The binder covers a surface built mostly from loops, where arginines lie among aromatic and aliphatic side chains. The target is a pentapeptide repeat-containing protein from a Chloroflexota bacterium, and the binder is a nanobody that meets it with its three CDR loops and part of its framework.

Target sequence: MNPQHLQAIKMGAAAVDDWRSENPSERLDLSGADLAGMNFTGWNLSRAILDNADLSGACLRGADLSEAWARRTKFVEADLSNCALFRTSLAGADLRDADLSNTNMYRCILRDAVLNDGTNFDGAWAAKVIWPDTNK

Starting nanobody: QVKLEESGGGLVQAGGSLRLSCAASGSTLIGYVLGWFRQAPGKEREFVADIKWSSGDTYYADSVKGRFTIYRDNYKNTVYLQMNSLKPEDTAVYYCNAWNPYTEADYWGQGTQVTVSS

In silico complex, binder last:
């Protein structure tokens, strides 16, 4: 991860929005970060790099994760309800007991993602999703 | 390596039409989704339309549905965006994108300016 980007996260949504307005062509790099249990309700995390991060138990209700890279990311018991997940890569992510209800998942990538009976997709717009057909 | 070259942008009056072209070269487009995104000054890039190269399946953002049409020419390795009933809100730099969701390869053109005057 980039430590300056992690610092913006710790300062809150407004700091992230300011960083994004100043850096419109860059990705917020939070790869490998420990973000477990944090509250990102309604945050704009579009195009963020969350690869290998831990967001277990995090609240991302209504967050924008469009085009984010969240490969091999832990989302166990996370609230992703109402997220924008347009073209988001969740390849290899752990989504057991995660709530993805009412999300926009158009072209979302779930290749090799770990799902269980507790993973909730109710009301999701899941057109053209790459599902984990070979998930175990 | 996919190289993308956009053309067809310009200045047009509201209610007018333009056709954007994106010529692809460098490798096969099998497996790729080709699309158009746009970015107005001070705004984040937004999705406009895409087309799966192999099947021709299309999808449109709500803001352009019914006004814009994406289509491809297999012989020319070119994707087009026909833009009708243009509005000042459509003013942006339009970027062609080639994206393979299986390998996650992602290529972008340099963009072409579309300006719609009132």
């Amino acid at each position: 991860m980039n430590p300056q980007h992690l610092q913006a996260i710790k300062m809150g949504a407004a700091a992230v929005d300011d960083w994004r307005s100043e850096n419109p062509s860059e990705r917020l790099d939070l790869s490998g970060a420990d973000l477990a249990g944090m509250n990102f309700t309604g945050w704009n995390l579009s195009r963020a790099i969350l690869d290998n991060a831990d967001l277990s138990g995090a609240c991302l209700r209504g967050a924008d994760l469009s085009e984010a890279w969240a490969r091999r990311t832990k989302f166990v018991e996370a609230d992703l309800s109402n997220c924008a997940l347009f073209r988001t890569s969740l390849a290899g992510a752990d989504l057991r007991d995660a709530d993805l209800s009412n999300t926009n998942m158009y072209r979302c990538i779930l290749r090799d993602a770990v799902l269980n009976d507790g993973t909730n997709f109710d009301g999701a717009w899941a057109a053209k999703v790459i599902w984990p057909d070979t998930n175990k | 390596q996919v190289k993308l070259e956009e053309s067809g942008g310009g200045l047009v009056q509201a209610g007018g039409s333009l056709r954007l072209s994106c010529a692809a070269s460098g490798s096969t487009l099998i497996g790729y989704v080709l699309g158009w995104f746009r970015q107005a000054p001070g705004k984040e890039r937004e999705f406009v339309a895409d087309i799966k190269w192999s099947s021709g399946d299309t999808y449109y953002a709500d803001s352009v549905k019914g006004r814009f049409t994406i289509y491809r020419d297999n012989y020319k390795n070119t994707v087009y965006l026909q833009m009708n009933s243009l509005k000042p809100e459509d003013t942006a730099v339009y970027y062609c994108n080639a994206w393979n969701p299986y390998t996650e390869a992602d290529y972008w053109g340099q963009g072409t300016q579309v300006t719609v005057s009132s």

Every structure and every effect on binding described here is computed rather than measured. Each design is made from, and compared with, the best one so far, called the template, and its replacements carry forward only if it becomes the new template.

## Design 1

The binder's W99, in CDR3, rests against target R87, R107 and I109. What is the expected outcome of W to F at position 99?

Binding is predicted to be impaired. F99 reaches only target R87, suggesting that the smaller ring gives up useful packing without compensation in this template.

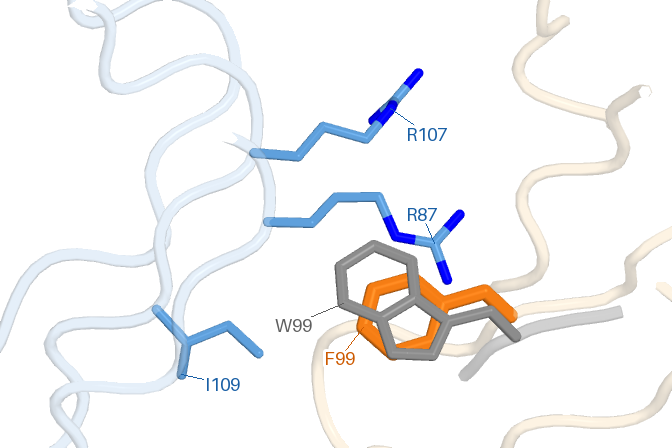
W to F at position 99 is shown with the old side chain gray, the new one orange, and target R87, R107 and I109 blue. Each close-up shows one of several predicted models, with close polar atoms joined by dashes; only those that persist from model to model count as bonds in the text.

## Design 2

Binder D50 hydrogen-bonds to target Y106 and forms a salt bridge with R107, while binder T58 grazes target K128. Binder Y102 lies against target I130, its backbone hydrogen-bonded to R111. Does combining D to F at position 50, T to I at position 58 and Y to F at position 102 weaken or strengthen binding?

It greatly weakens predicted binding, and no reliable complex emerges. Losing the acid beside target R107 is a plausible cause, but the replacements cannot be separated.

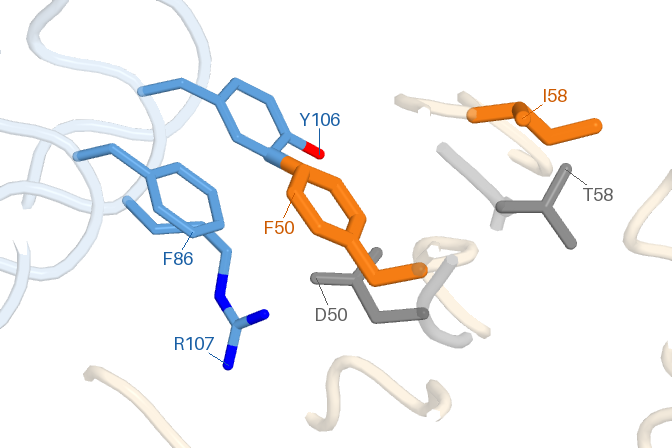
D to F at position 50 and T to I at position 58 appear with target F86, Y106 and R107.

## Design 3

Binder T58 brushes target K128, binder N97 hydrogen-bonds to target R87, and binder Y102 meets target R111 and I130. Do T to S at position 58, N to D at position 97 and Y to F at position 102 make a weaker or stronger partner?

Weaker, the prediction suggests. S58 and F102 keep the old contacts, D97 forms a salt bridge with target R87, and binder D57 gains one with target K128. These contacts do not explain the decline.

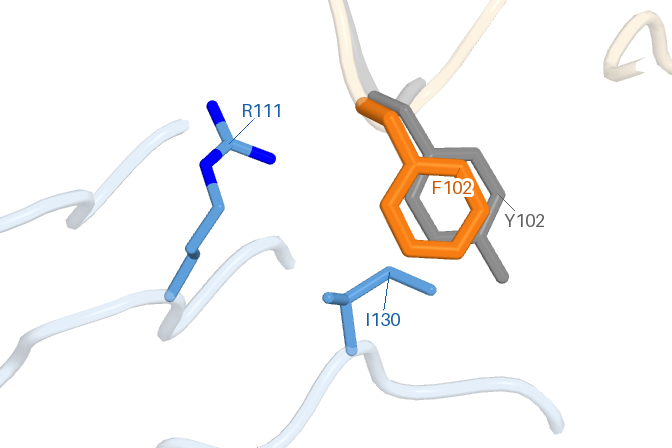
Y to F at position 102 appears with target R111 and I130.

## Design 4

In CDR2, binder Y59 nestles against target Y106 and W125. How should Y to R at position 59 fare against the template?

Binding is expected to be severely impaired, and the nanobody cannot be placed with confidence. This aromatic patch probably suits a ring better than a flexible, charged chain.

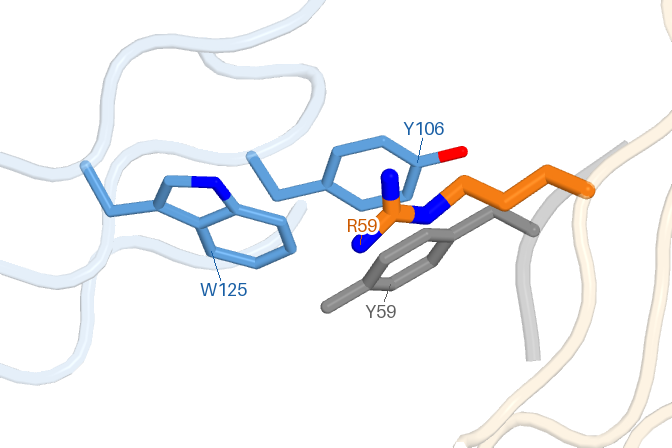
Y to R at position 59 appears with target Y106 and W125.

## Design 5

Binder D57 skims target K128, and binder Y59 meets target Y106 and W125. Binder P101 touches target I130 and makes a backbone hydrogen bond to R111. Do D to E at position 57, Y to R at position 59 and P to S at position 101 weaken or strengthen binding?

They sharply weaken modelled binding, leaving no dependable arrangement. The arginine was damaging alone and could suffice here, so little can be inferred about the others.

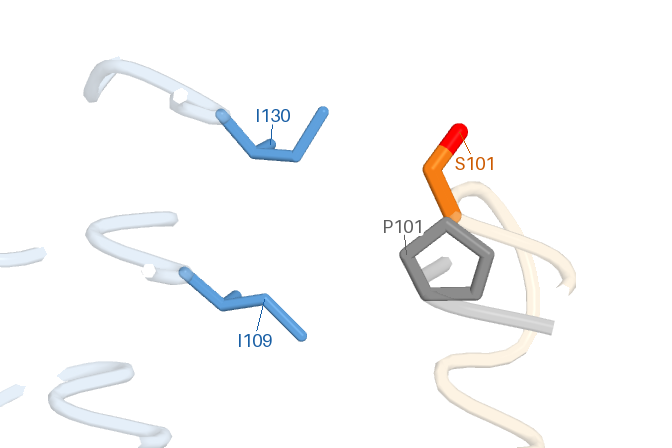
P to S at position 101 appears with target I109 and I130.

## Design 6

Binder E104, in CDR3, forms salt bridges with target R71 and R111, hydrogen-bonds to S89 and leans on I109. Does E to P at position 104 make a weaker or stronger partner?

Much weaker, by prediction, with no trustworthy complex. Proline offers neither the charge nor the side-chain hydrogen bonding, and it may also distort the loop.

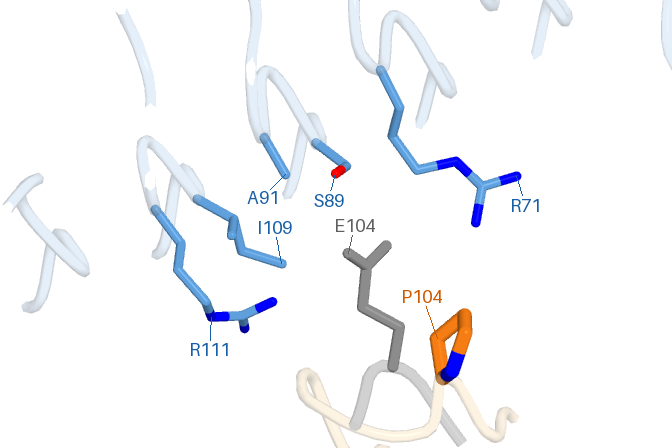
E to P at position 104 appears with target R71, S89, I109 and R111.

## Design 7

Binder L34, in CDR1, has no lasting contact with the target. What outcome is expected from L to F at position 34?

Predicted binding is greatly improved, and this design becomes the template. F34 makes no lasting target contact either, so contacts do not explain the gain. This position usually faces the nanobody's core, where a larger side chain might steady the binding surface.

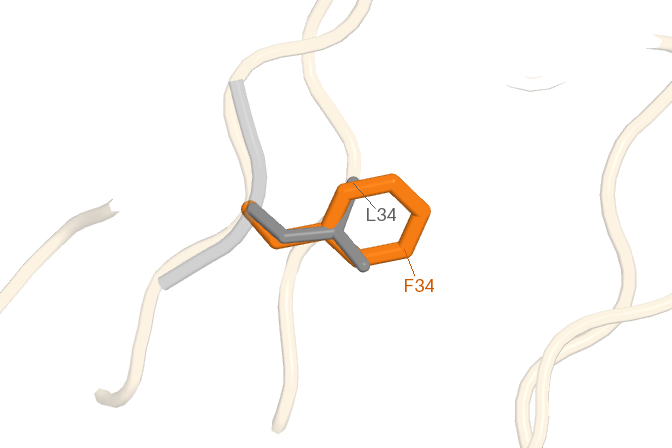
L to F at position 34 is shown, with no target residue near enough to draw.

## Design 8

With F34 in place, binder W99 still lies against target R87, R107 and I109. Does W to L at position 99 weaken or strengthen binding?

It weakens computed binding substantially. L99 only grazes target R87, binder D106 loses its salt bridge to that arginine, and binder D50 stops packing against target Y106. Framework contacts also shift, with binder Q39 gaining a hydrogen bond to target S25. In this template, such gains apparently cannot make up for the missing ring.

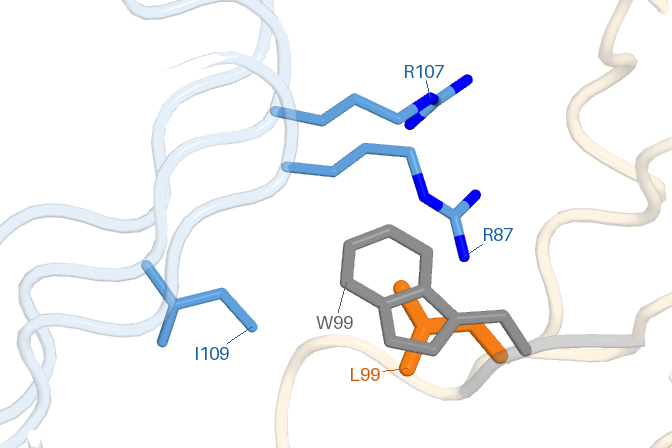
W to L at position 99 appears with target R87, R107 and I109.

## Design 9

Binder I30, in CDR1, makes no persistent target contact. Does I to S at position 30 give a weaker or stronger partner?

Apparently neither: predicted binding is about the same, and the template keeps I30. Serine does not engage the target either, which may explain the tolerance.

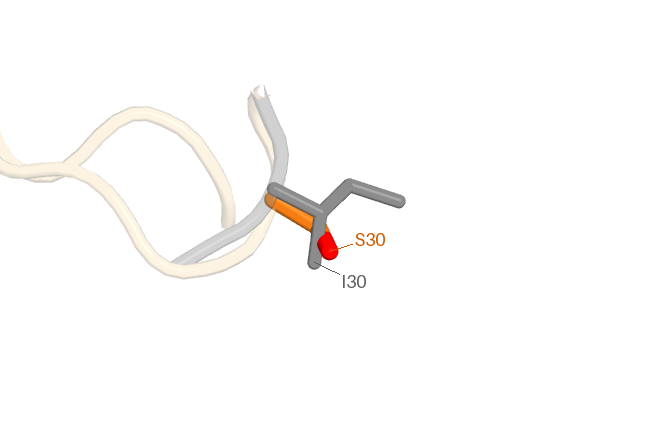
I to S at position 30 is shown, with no target residue close enough to include.

## Design 10

The template, carrying F34, sets W99 against target R87, R107 and I109. What is expected of W to F at position 99 in this setting?

Modelled binding is heavily impaired. F99 touches target R87 and I109 but misses R107. As in design 1, losing that contact with nothing in return may be the cost.

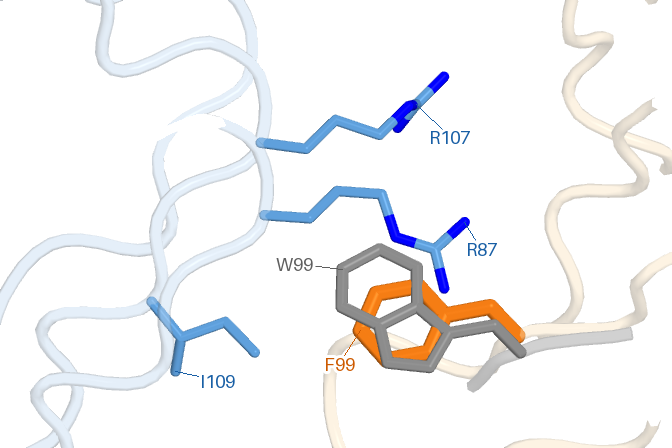
W to F at position 99 appears with target R87, R107 and I109.

## Design 11

Binder V33 touches target R107. Binder P101 covers target I109 and shares I130 with binder Y102, and both backbones hydrogen-bond to target R111. Do V to K at position 33, P to A at position 101 and Y to G at position 102 weaken or strengthen binding?

They greatly weaken predicted binding, and the nanobody's placement becomes uncertain. Lysine may repel target R107, while alanine and glycine may loosen CDR3, but none can be singled out.

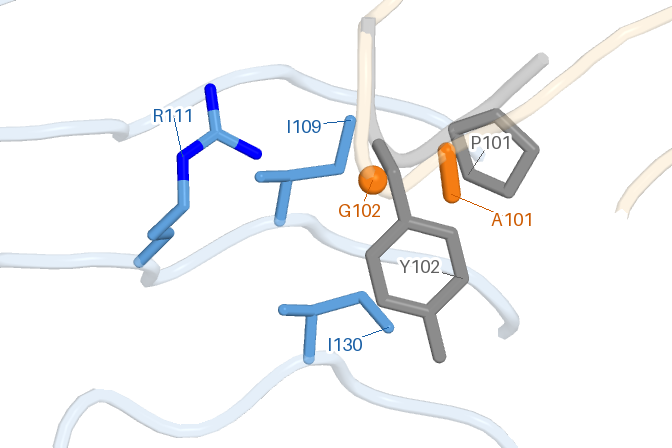
P to A at position 101 and Y to G at position 102 appear with target I109, R111 and I130.

## Design 12

Binder D50 engages target Y106 and R107, while binder P101 and Y102 together meet target I109, R111 and I130. Do D to N at position 50, P to S at position 101 and Y to R at position 102 make a weaker or stronger partner?

Far weaker, as computed, with no convincing complex. Removing an acid and adding arginine probably suits this basic surface poorly, and lost packing may contribute.

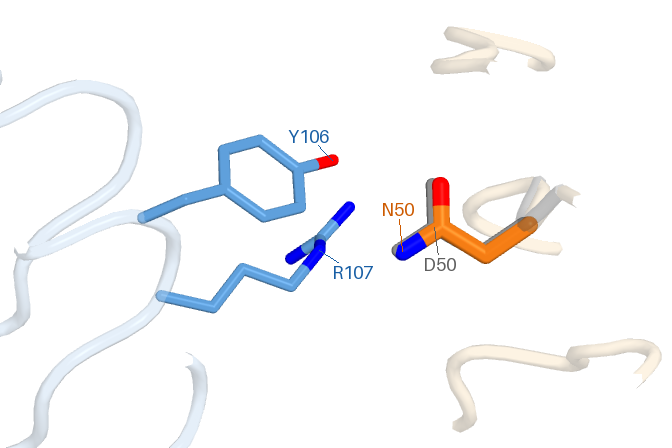
D to N at position 50 appears with target Y106 and R107, with the variant laid onto the template's pose.

## Design 13

Binder Y102 rests on target I130, with a backbone hydrogen bond to R111. How should Y to K at position 102 compare with the template?

Binding is expected to be impaired. K102 loses these contacts and merely brushes target R111. A ring may help seat the backbone, whereas lysine brings a positive charge near an arginine.

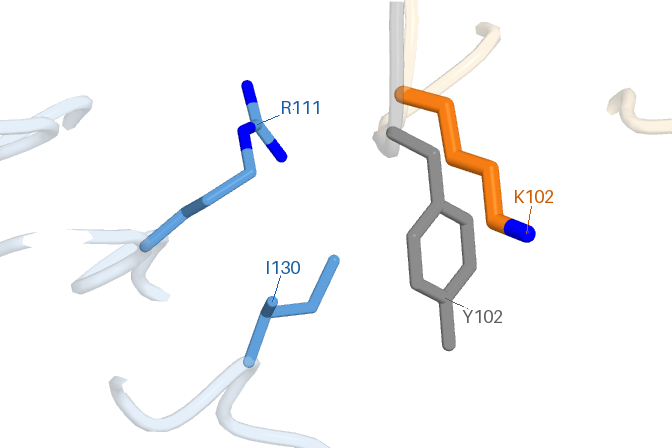
Y to K at position 102 appears with target R111 and I130.

## Design 14

Binder G31 and S55 have no stable target contacts, and binder K52 just reaches target R107. Do G to D at position 31, K to E at position 52 and S to D at position 55 weaken or strengthen binding?

They strengthen predicted binding, and all three join F34 in the template. In CDR2, E52 forms salt bridges with target R107 and K128, and D55 pairs with that same lysine. D31, in CDR1, finds no regular partner. Better charge matching is the likely reason, though no replacement is tested alone.

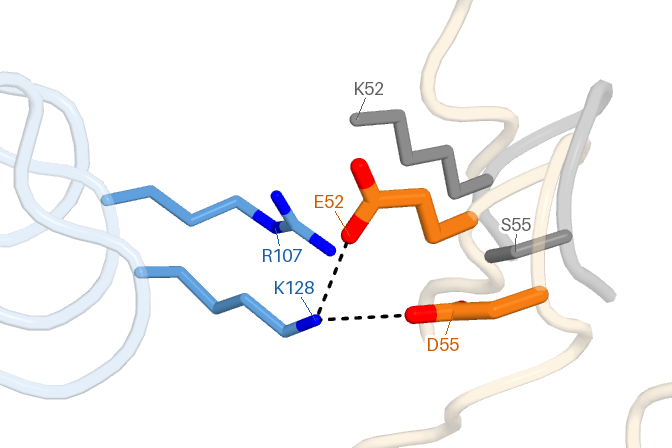
K to E at position 52 and S to D at position 55 appear with target R107 and K128.

## Design 15

Binder A105, in CDR3, has no sustained target contact. Does A to P at position 105 give a weaker or stronger partner?

Much weaker, the prediction indicates. P105 also lacks sustained contact, so the interface offers no direct explanation. Proline may constrain the backbone between binder E104 and D106, both of which pair with target arginines.

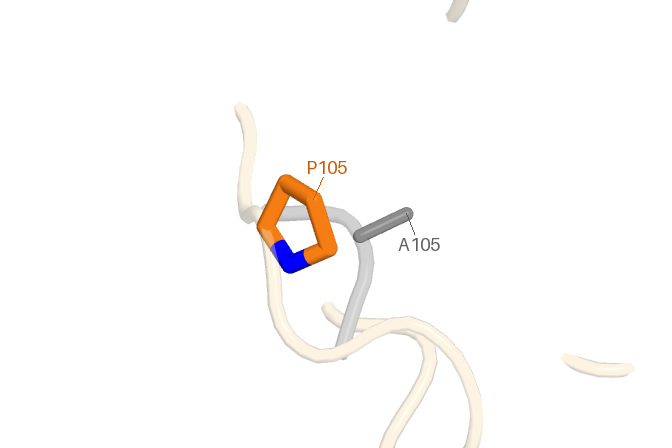
A to P at position 105 is shown, with no target residue near enough to draw.

## Design 16

Binder V33 meets target R107, binder D50 engages target Y106 and R107, and binder E104 contacts target R71, S89, I109 and R111. What is expected from V to Y at position 33, D to I at position 50 and E to W at position 104?

Computed binding is severely impaired, and no reliable arrangement is found. Lost salt bridges and added bulk could both contribute.

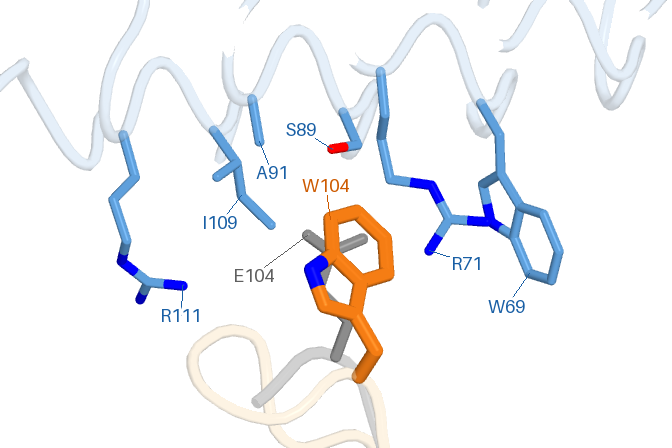
E to W at position 104 appears with target W69, R71, S89, I109 and R111.

## Design 17

In the template carrying D31, F34, E52 and D55, binder W99 lies against target R87, R107 and I109. Does W to L at position 99 weaken or strengthen binding here?

It strengthens predicted binding, and L99 enters the template. As in design 8, leucine only grazes target R87, and binder D106 loses its salt bridge there. This time, however, binder D50 pairs with that arginine and binder F47 packs against it, while binder D31 forms a salt bridge with target K136. Perhaps the added acids hold target R107 well enough that the large ring can give way to other contacts.

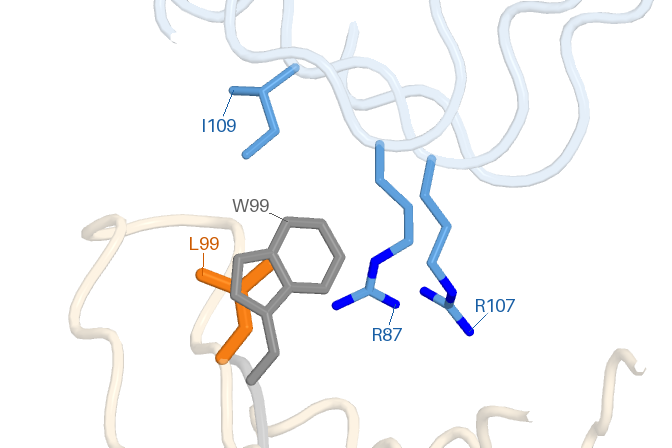
W to L at position 99 appears with target R87, R107 and I109.

## Design 18

Binder E104 now has a salt bridge with target R71, a hydrogen bond to S89 and packing against I109. Does E to Q at position 104 make a weaker or stronger partner?

Far weaker, as modelled. Q104 keeps the same neighbours, but a hydrogen bond replaces the salt bridge, and the contacts just gained with target R87 and K136 disappear. Since glutamine has nearly glutamate's shape, the charge seems to be what matters.

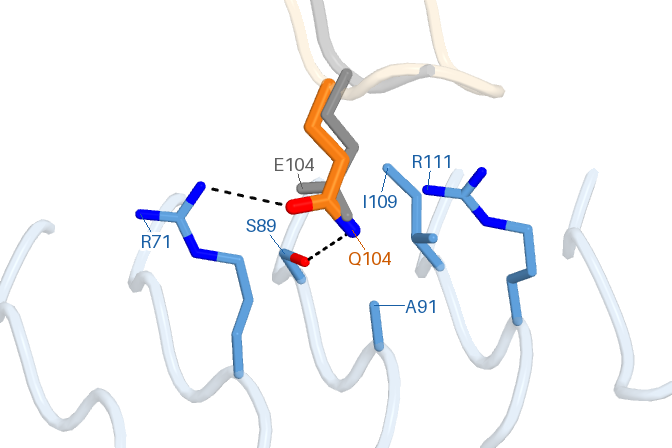
E to Q at position 104 appears with target R71, S89, I109 and R111.

## What the target favors

The best design overall is design 17, which carries D31, F34, E52, D55 and L99 and is predicted to bind far better than the start, in a confidently modelled complex.

Its sequence: QVKLEESGGGLVQAGGSLRLSCAASGSTLIDYVFGWFRQAPGKEREFVADIEWSDGDTYYADSVKGRFTIYRDNYKNTVYLQMNSLKPEDTAVYYCNALNPYTEADYWGQGTQVTVSS

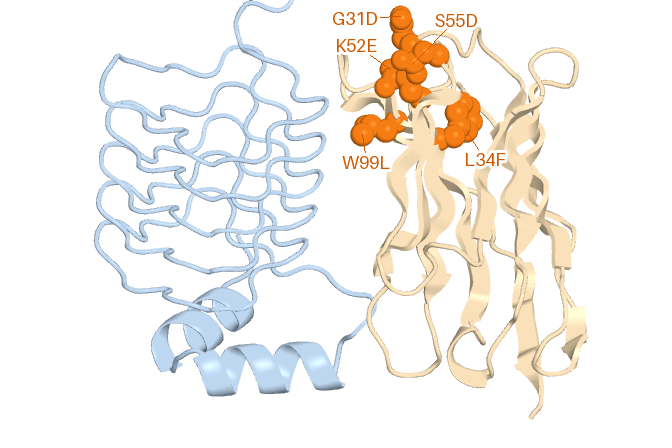
The whole final complex shows the target in pale blue, the binder in pale orange, and side chains that differ from the start as orange spheres.

The predictions favor a binder that meets this basic surface with acids. The clearest case is glutamate at position 104, facing target R71. Binder D50, E52 and D55 cluster around target R87, R107 and K128, although these positions were changed only in combinations.

They also favor rings over the hydrophobic patches: binder Y59 against target F86, Y106 and W125, and binder P101 and Y102 over target I109 and I130. Framework F37 and F47 add packing at target R87 but were never varied. Phenylalanine is preferred to leucine at binder position 34, apparently for an indirect reason. Position 99 depends on its surroundings, with tryptophan favored before the acids at 31, 52 and 55 arrive, and leucine afterward.

The predictions argue against positive side chains at binder positions 59 and 102, proline at 104 or 105, and losing the negative charge at 104, even to a side chain of similar shape.